The target is bacterial xanthine phosphoribosyltransferase.

Target sequence: MSYNAEKYVTWDEIQGRCLELARQILQTGKTYKKILVITRGGMFPAGILARELDIRHIETVCIDTYDTQTRKEPVLLKTPAVDYTQDVLVVDDLVDTGATLKMLRSMLQDSLVVTIFAKPEGEALVDLYHEKIAQNVWVRFPWDTYRQYVKPLAHEARGDGRD

Starting binder sequence: MSEFLRSFFGSDDDVEFAFLKRLRRILRRNGFDASDPERQKQLKQIYKDFASADDEAESLDDFLEAVPRYAMAFIEKNR

Predicted complex (target, then binder):
């Protein structure tokens, strides 16, 4: 993917966007009993949404990625232990190509999928989002940067040579 | 089924998934409960009608414009 712009997002902006997303969810008129978090990025908006929607049952789907010569592919590390037969609120931070959502489609049939941002290639797979952004914009979330991009502290502490 | 959509989403199942999610969103906004089992059967039939149309979509925009058309037709019929 070639990026031609960056979008910096602050913690305060995340809070405000998630409050508006919570209002949109309430406007559906449906009460959701469970949140399914697509980790790791979904963890941050999910905390705000869980509080604002008063949802205490939170499950995670743990996703990793691996590279191919042409693109990254999601790999499922962990599923929730339960069969989802009721409406579930599914939370991620951003949908790009929708690869993760496609991989999880059997779990997501009766869910409401919400993100903060949506890009065109994945937009059709999301029910609600706060802002649509262009496909070639790199979103820099506050949990991935402090003042500039830095690698995870675990990479420095281990000295594993990957940096 | 549109060859563009199959390629863009990756499979017929992925096209159905995307179609139904957007259809449910539109129906909910218009006061229809989309999670009832009988409603789900009706929505799958709407998808089958969409999928059987040749040359219906040659772009993502065509897909995004088609779903509201099918949704509004259903809403009008069931008003």
């Amino acid at each position: 993917m070639s990026y031609n712009a960056e979008k910096y997002v602050t913690w305060d902006e995340i809070q405000g966007r998630c409050l508006e997303l919570a209002r949109q969810i309430l406007q559906t008129g449906k009460t959701y009993k469970k949140i399914l978090v697509i980790t790791r990025g979904g963890m941050f908006p999910a905390g705000i949404l869980a509080r604002e929607l008063d949802i205490r049952h939170i499950e995670t789907v743990c996703i990793d990625t691996y590279d191919t010569q042409t693109r990254k592919e999601p790999v499922l590390l962990k599923t929730p232990a339960v069969d989802y037969t009721q409406d579930v609120l599914v939370v991620d931070d951003l949908v790009d190509t929708g690869a993760t959502l496609k991989m999880l489609r059997s779990m997501l049939q009766d869910s409401l999928v919400v993100t903060i941002f949506a890009k065109p290639e994945g937009e059709a797979l999301v029910d609600l989002y706060h802002e649509k952004i262009a496909q070639n914009v790199w979103v820099r979330f506050p949990w991935d940067t402090y003042r500039q991009y830095v690698k995870p502290l675990a990479h420095e502490a281990r000295g594993d040579g990957r940096d | 089924m549109s060859e563009f959509l199959r390629s863009f989403f990756g499979s017929d199942d992925d096209v159905e998934f995307a179609f139904l999610k957007r259809l449910r969103r539109i129906l909910r906004r218009n006061g229809f409960d989309a999670s009832d089992p009988e409603r789900q059967k009706q929505l799958k039939q709407i998808y089958k009608d969409f999928a059987s149309a040749d040359d219906e979509a040659e772009s993502l925009d065509d897909f995004l414009e088609a779903v509201p058309r099918y949704a509004m037709a259903f809403i009008e019929k069931n008003r």

The structures and the effects of mutations described here are all computed by a structural model; they are likely, but none has been verified by experiment.

The first round made three mutations in the starting binder, which served as the first template: F9Y in helix 1, K21Q in helix 2 and L60T in helix 4. The combination was computed to be unfavorable, and the template stayed as it was. Neither the starting binder nor this variant was placed reliably against the target, so there are no trustworthy contacts with which to explain the result. In chemical terms, F9Y added a hydroxyl to an aromatic ring, K21Q removed a positive charge, and L60T replaced a greasy side chain with a smaller, more polar one. Any of these might have contributed, and the round cannot separate them.

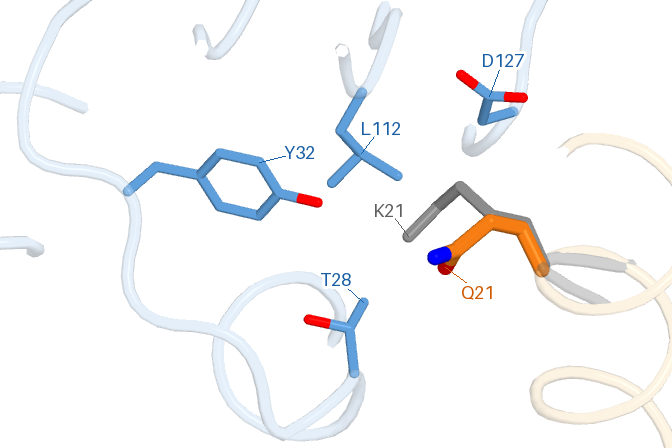
Close-up of K21Q, with the old side chain in gray, the new one in orange and target residues T28, Y32, L112 and D127 in blue; the old binder is laid onto the new pose. Dashes in these pictures mark polar contacts in a single prediction; the discussion ignores those that don't recur across predictions.

The next round made a single mutation in the middle of helix 2, R22Q. It gave a better predicted binder and became the new template. The starting binder had no dependable pose, so what R22 did before is unknown. In the new model, the side chain of Q22 hydrogen-bonded to the backbone of the target's A124 and V126 and also lay against A124. A plausible reason for the gain is that glutamine, polar but uncharged, can satisfy backbone groups without bringing a full positive charge to a spot where no acidic partner was seen.

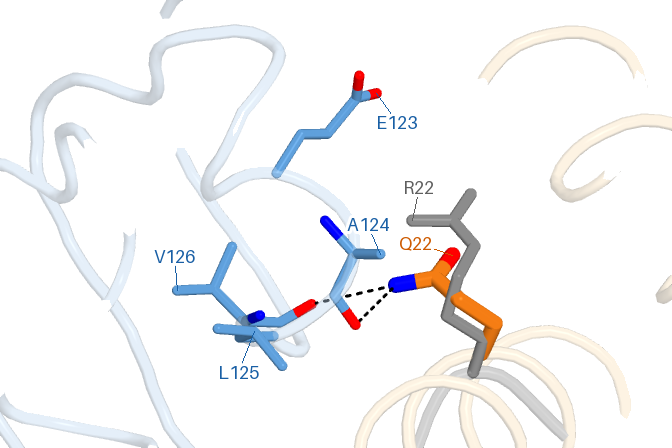
Close-up of R22Q, with target residues E123, A124, L125 and V126.

Two mutations came next: L20N in helix 2 and L64F in helix 4. Together they were computed to be favorable, and both were carried into the template. Before the change, L20 had no lasting contact with the target, and N20 only grazed Q109. The clearer difference was at position 64, where leucine had made slight contact with the target's E123 and A124 and phenylalanine now rested firmly against both. In the same model, the binder's L60 lost its contact with P120. The larger aromatic surface of F64 probably helped, but the two mutations were not tested apart.

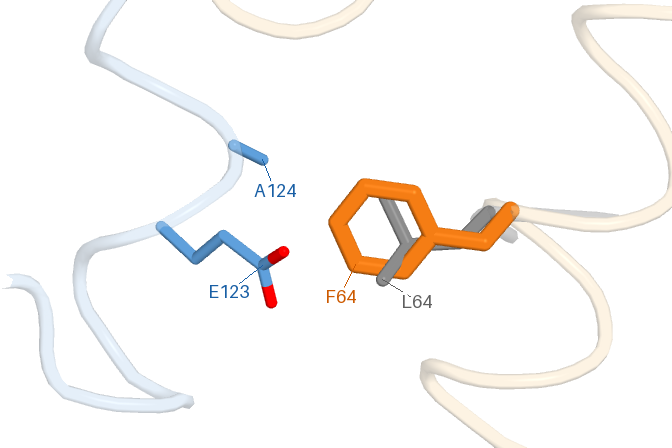
Close-up of L64F, with target residues E123 and A124.

In the following round, D14R reversed the charge of a residue near the start of helix 2. It was computed to be strongly unfavorable, and the template kept D14. In the template, D14 formed a salt bridge with the target's R105 and lay against K102. With arginine there, the model no longer placed the binder with any confidence. Charge offers a likely explanation: this corner of the target is positive, so an acidic side chain suits it, whereas arginine would be repelled.

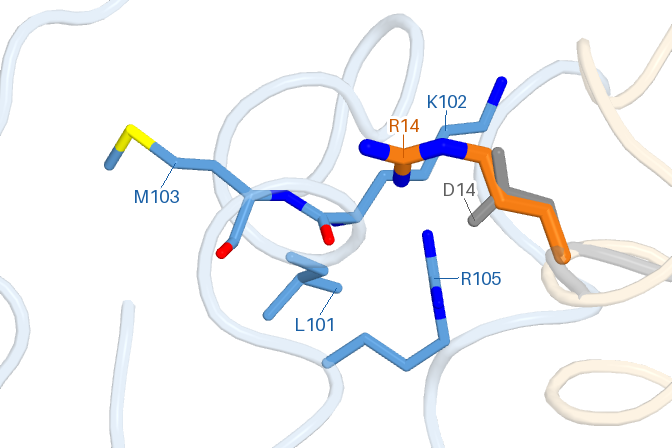
Close-up of D14R, laid onto the earlier design's pose, with target residues L101, K102, M103 and R105.

S11P, in the loop before helix 2, was then paired with F17L, within that helix. The pair made a poorer predicted binder, and neither mutation was kept. Position 11 had no steady contact with the target before or after. F17 lay against the target's R105, L108, Q109 and L125, and L17 still reached all four. The list of contacts therefore does not account for the loss. Leucine is smaller than phenylalanine and lacks its aromatic ring, so it may have filled the site less well, but an effect of the proline cannot be excluded.

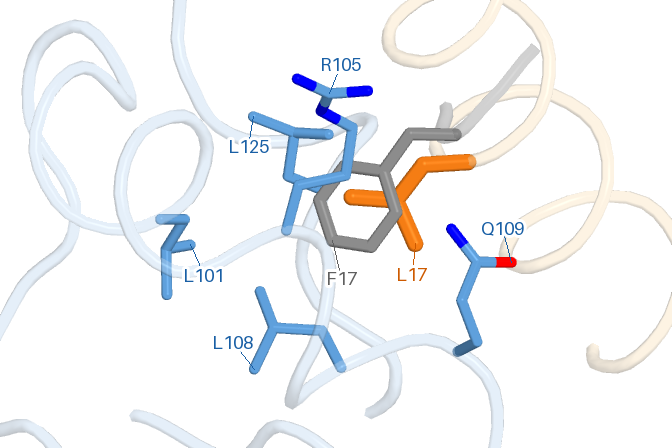
Close-up of F17L, with target residues L101, R105, L108, Q109 and L125.

Position 17 was changed again in the next round, this time to valine, along with a mutation in helix 1: F8L and F17V. The result was a far poorer predicted binder, and the template was unchanged. F8 had rested on the target's E121, and F17 on R105, L108, Q109 and L125. Neither replacement could be placed reliably. Both mutations removed an aromatic ring and reduced nonpolar surface, which may explain the drop, though the share belonging to each is unknown.

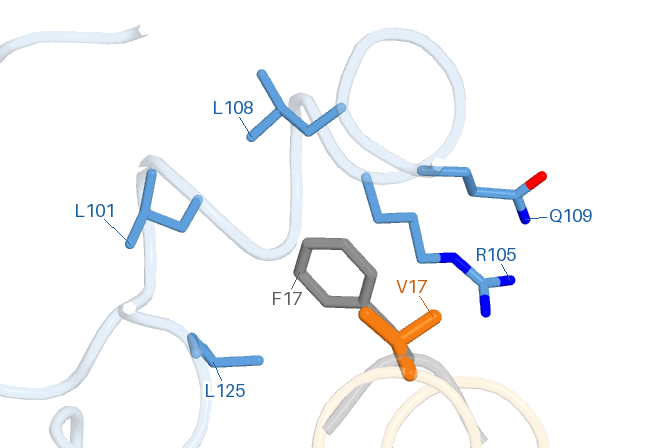
Close-up of F17V, with target residues L101, R105, L108, Q109 and L125.

Another round combined D14M and A18Q, both in helix 2, with Q40E in helix 3. This set was computed to be strongly unfavorable and was not carried forward. D14 had its salt bridge with the target's R105, A18 sat against A124, and Q40 made only slight contact with D110. None of these contacts could be confirmed in the variant, whose pose was unreliable. Methionine cannot replace the negative charge of D14, glutamine is bulkier than alanine, and E40 would bring a negative charge toward the acidic D110. Each change looks unhelpful on those grounds, but the round does not show which mattered most.

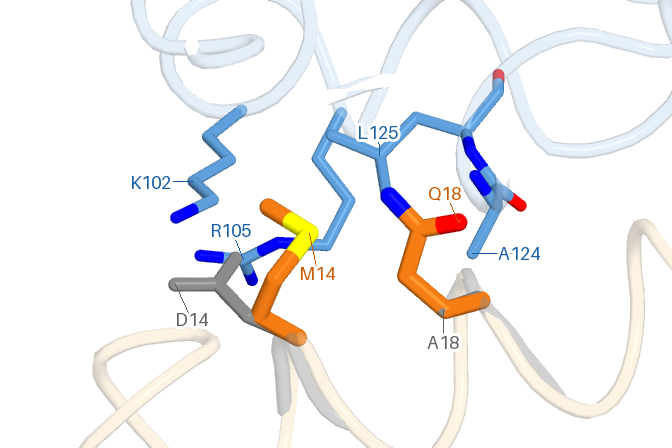
Close-up of D14M and A18Q, laid onto the earlier design's pose, with target residues K102, R105, A124 and L125.

F8N and F9S in helix 1 were next joined by R28V, toward the far end of helix 2. The triple mutant was a much poorer predicted binder, and the template kept all three original residues. F8 had lain against the target's E121. F9 had touched A124 with its side chain, while its own backbone hydrogen-bonded to K102. R28 had formed a salt bridge with D127. The variant gave no dependable pose. It exchanged two aromatic side chains for small polar ones and a positive charge for a neutral side chain, so the loss probably reflects weaker nonpolar contact, lost charge pairing, or both.

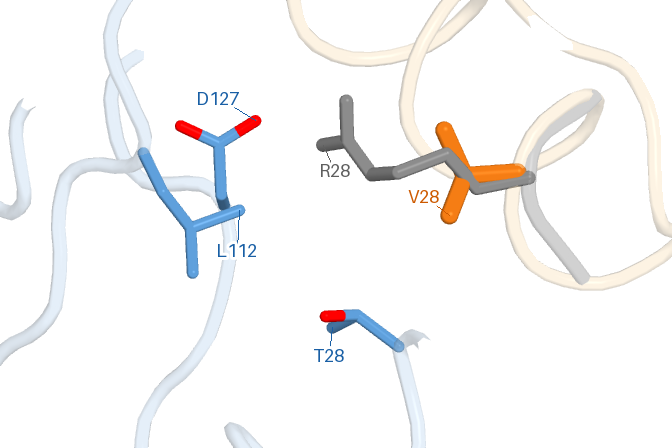
Close-up of R28V, laid onto the earlier design's pose, with target residues T28, L112 and D127.

The next pair was F9Y in helix 1 and F17M in helix 2. It was computed to be strongly unfavorable, and the template did not change. F9 had been in contact with the target's A124, and F17 with R105, L108, Q109 and L125; no trustworthy contacts remained for either replacement. Tyrosine keeps the ring but adds a polar hydroxyl, while methionine is nonpolar but has no ring. One or both sites may therefore need the plain aromatic side chain of phenylalanine, although this pairing cannot say which.

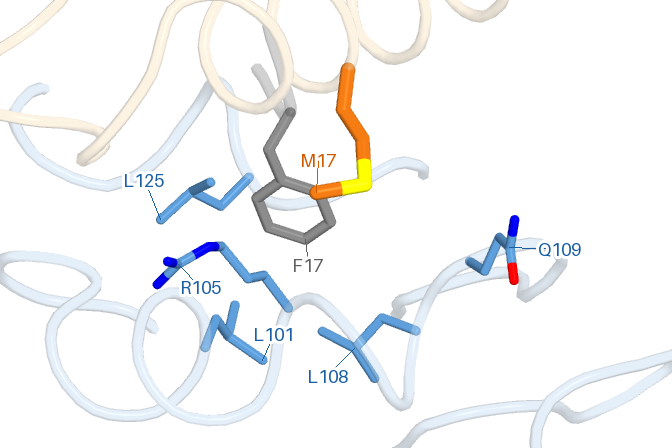
Close-up of F17M, with target residues L101, R105, L108, Q109 and L125.

D13A, at the start of helix 2, was then combined with Q40K in helix 3. The double mutant was a better predicted binder and became the template. D13 had formed a salt bridge with the target's R105; A13 merely brushed against that residue. At position 40, slight contact with D110 gave way to a salt bridge from K40. The binder's F9 also gained contact with L125. The new pairing of opposite charges at D110 is a likely source of the gain, and D14 remained available to R105. Still, the effect of D13A was not measured separately.

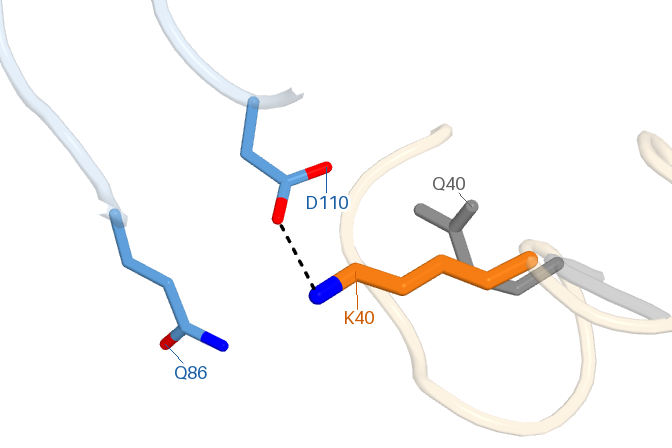
Close-up of Q40K, with target residues Q86 and D110.

The following round paired S7D in helix 1 with A53S in a loop. The change was computed to be neutral, about level with the template, which was retained. Neither position had a steady contact with the target before or after mutation. That fits the result: both changes were small and lay away from the modelled interface.

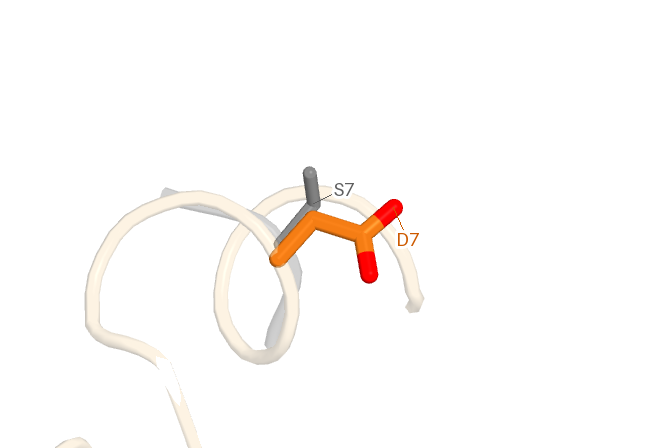
Close-up of S7D, where no target residue is close enough to be drawn.

A18I, a single mutation in helix 2, was tried next. It was computed to be strongly unfavorable, and A18 stayed in the template. The alanine had sat against the target's A124, but with isoleucine the model lost its reliable pose. Isoleucine is more greasy than alanine, so a lack of nonpolar character is not the problem. Its larger size is the likelier one, suggesting that there is little room between this helix and the target.

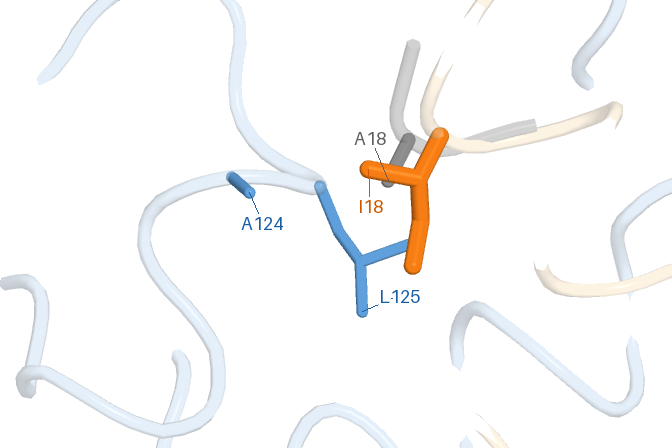
Close-up of A18I, with target residues A124 and L125.

Three mutations followed: F32L and A57I, both in loops, and P68R in helix 4. Together they were computed to be favorable, and all three entered the template. None of the positions had a steady contact with the target, either before or after. The contacts therefore do not explain the improvement, and the round does not show which mutation was responsible.

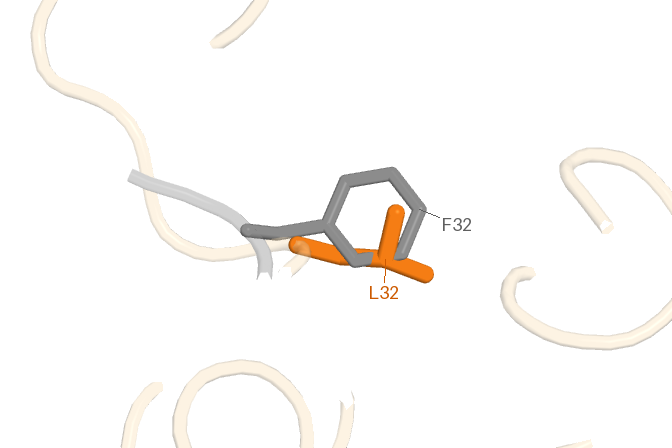
Close-up of F32L, where no target residue is close enough to be drawn.

R24G in helix 2 was next made together with A34P and S35V in the loop that follows. The trio gave a better predicted binder and was adopted as the template. R24 had formed a salt bridge with the target's D110 but also lay close to K30, which carries the same charge; G24 had no steady contact. V35 now rested on D110, where S35 had only grazed K30, and position 34 stayed out of contact. Elsewhere in the binder, R25 gained a hydrogen bond to the backbone of D127 and R28 gained contact with L112, while K21 lost a hydrogen bond to S111. Relief of the repulsion at K30 may have helped, with K40 still able to pair with D110, but the three mutations cannot be ranked.

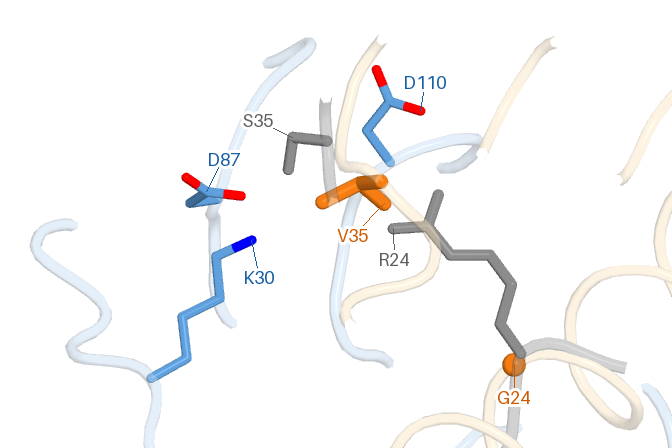
Close-up of S35V and R24G, with target residues K30, D87 and D110.

The last round made one mutation in helix 2, R28F. It was a far poorer predicted binder, and R28 was kept. The arginine had lain against the target's T28 and L112 while forming a salt bridge with D127. The phenylalanine variant had no dependable pose. Phenylalanine offers nonpolar surface but no charge, so the loss of the pairing with D127 is the most likely reason.

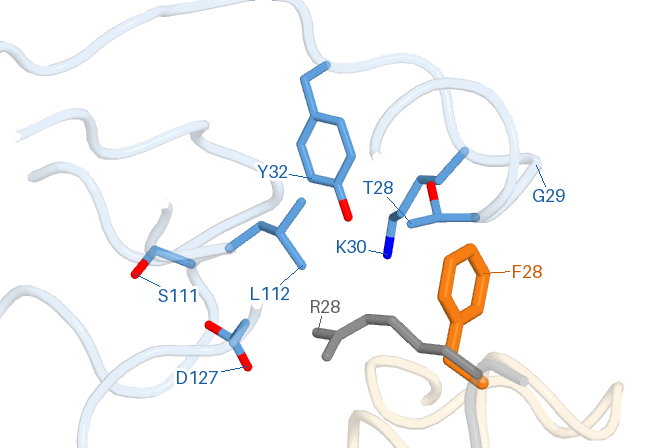
Close-up of R28F, laid onto the earlier design's pose, with target residues T28, G29, K30, Y32, S111, L112 and D127.

The best design overall was therefore the template formed by R24G, A34P and S35V on top of the earlier accepted mutations. It was computed to be far better than the starting binder, and its interface was modelled with confidence.

Final binder sequence: MSEFLRSFFGSDADVEFAFNKQLGRILRRNGLDPVDPERKKQLKQIYKDFASADDEIESLDDFFEAVRRYAMAFIEKNR

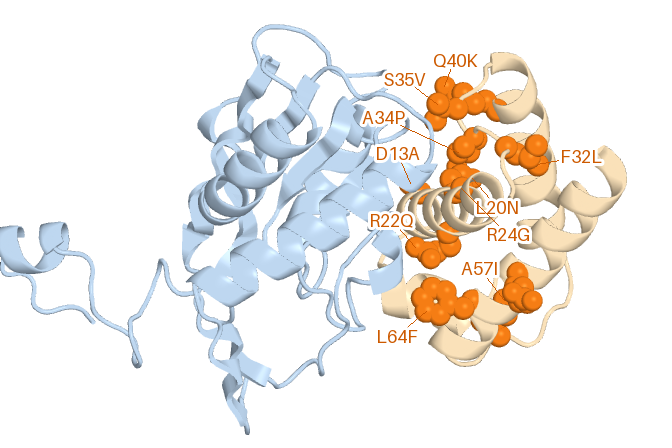
The whole final complex, with the target in pale blue, the binder in pale orange and the side chains that differ from the starting binder shown as orange spheres.

For this target, the predictions favor a binder whose helix 2 carries most of the interface, supported by helix 1, helix 3 and helix 4. Positions 8, 9 and 17 appear to want phenylalanine, set against a target surface that includes E121, A124, L108 and L125. Every replacement tried there fell in a losing round, though always alongside other mutations, so the need at each single position is probable rather than settled. Phenylalanine at 64, against E123 and A124, also looks useful, with the same reservation.

Charge should be matched to the target's own. An acidic residue at 14 suits K102 and R105, and D14R, tested alone, argues strongly against a positive one. Arginine at 28 suits D127, and R28F, also tested alone, suggests that nonpolar surface is no substitute. Lysine at 40 pairs with D110, while glutamate there appeared only in a losing combination. In the final model, K21 also pairs with D127 and D33 with K30; K21 is worth keeping, although its replacement was never tested alone, and D33 was never varied.

Near A124, size and polarity matter. Position 18 should stay small, since isoleucine alone was strongly unfavorable and glutamine fared no better in combination. Position 22 favors glutamine, which can hydrogen-bond to the target's backbone. The things to avoid are bulk at 18, reversed charge at 14, loss of the positive charge at 28, and trimmed or more polar side chains in place of the helix 1 and helix 2 phenylalanines. Changes away from the interface can matter too: one such set was predicted to help and another to do almost nothing, and the contacts do not say why the first succeeded.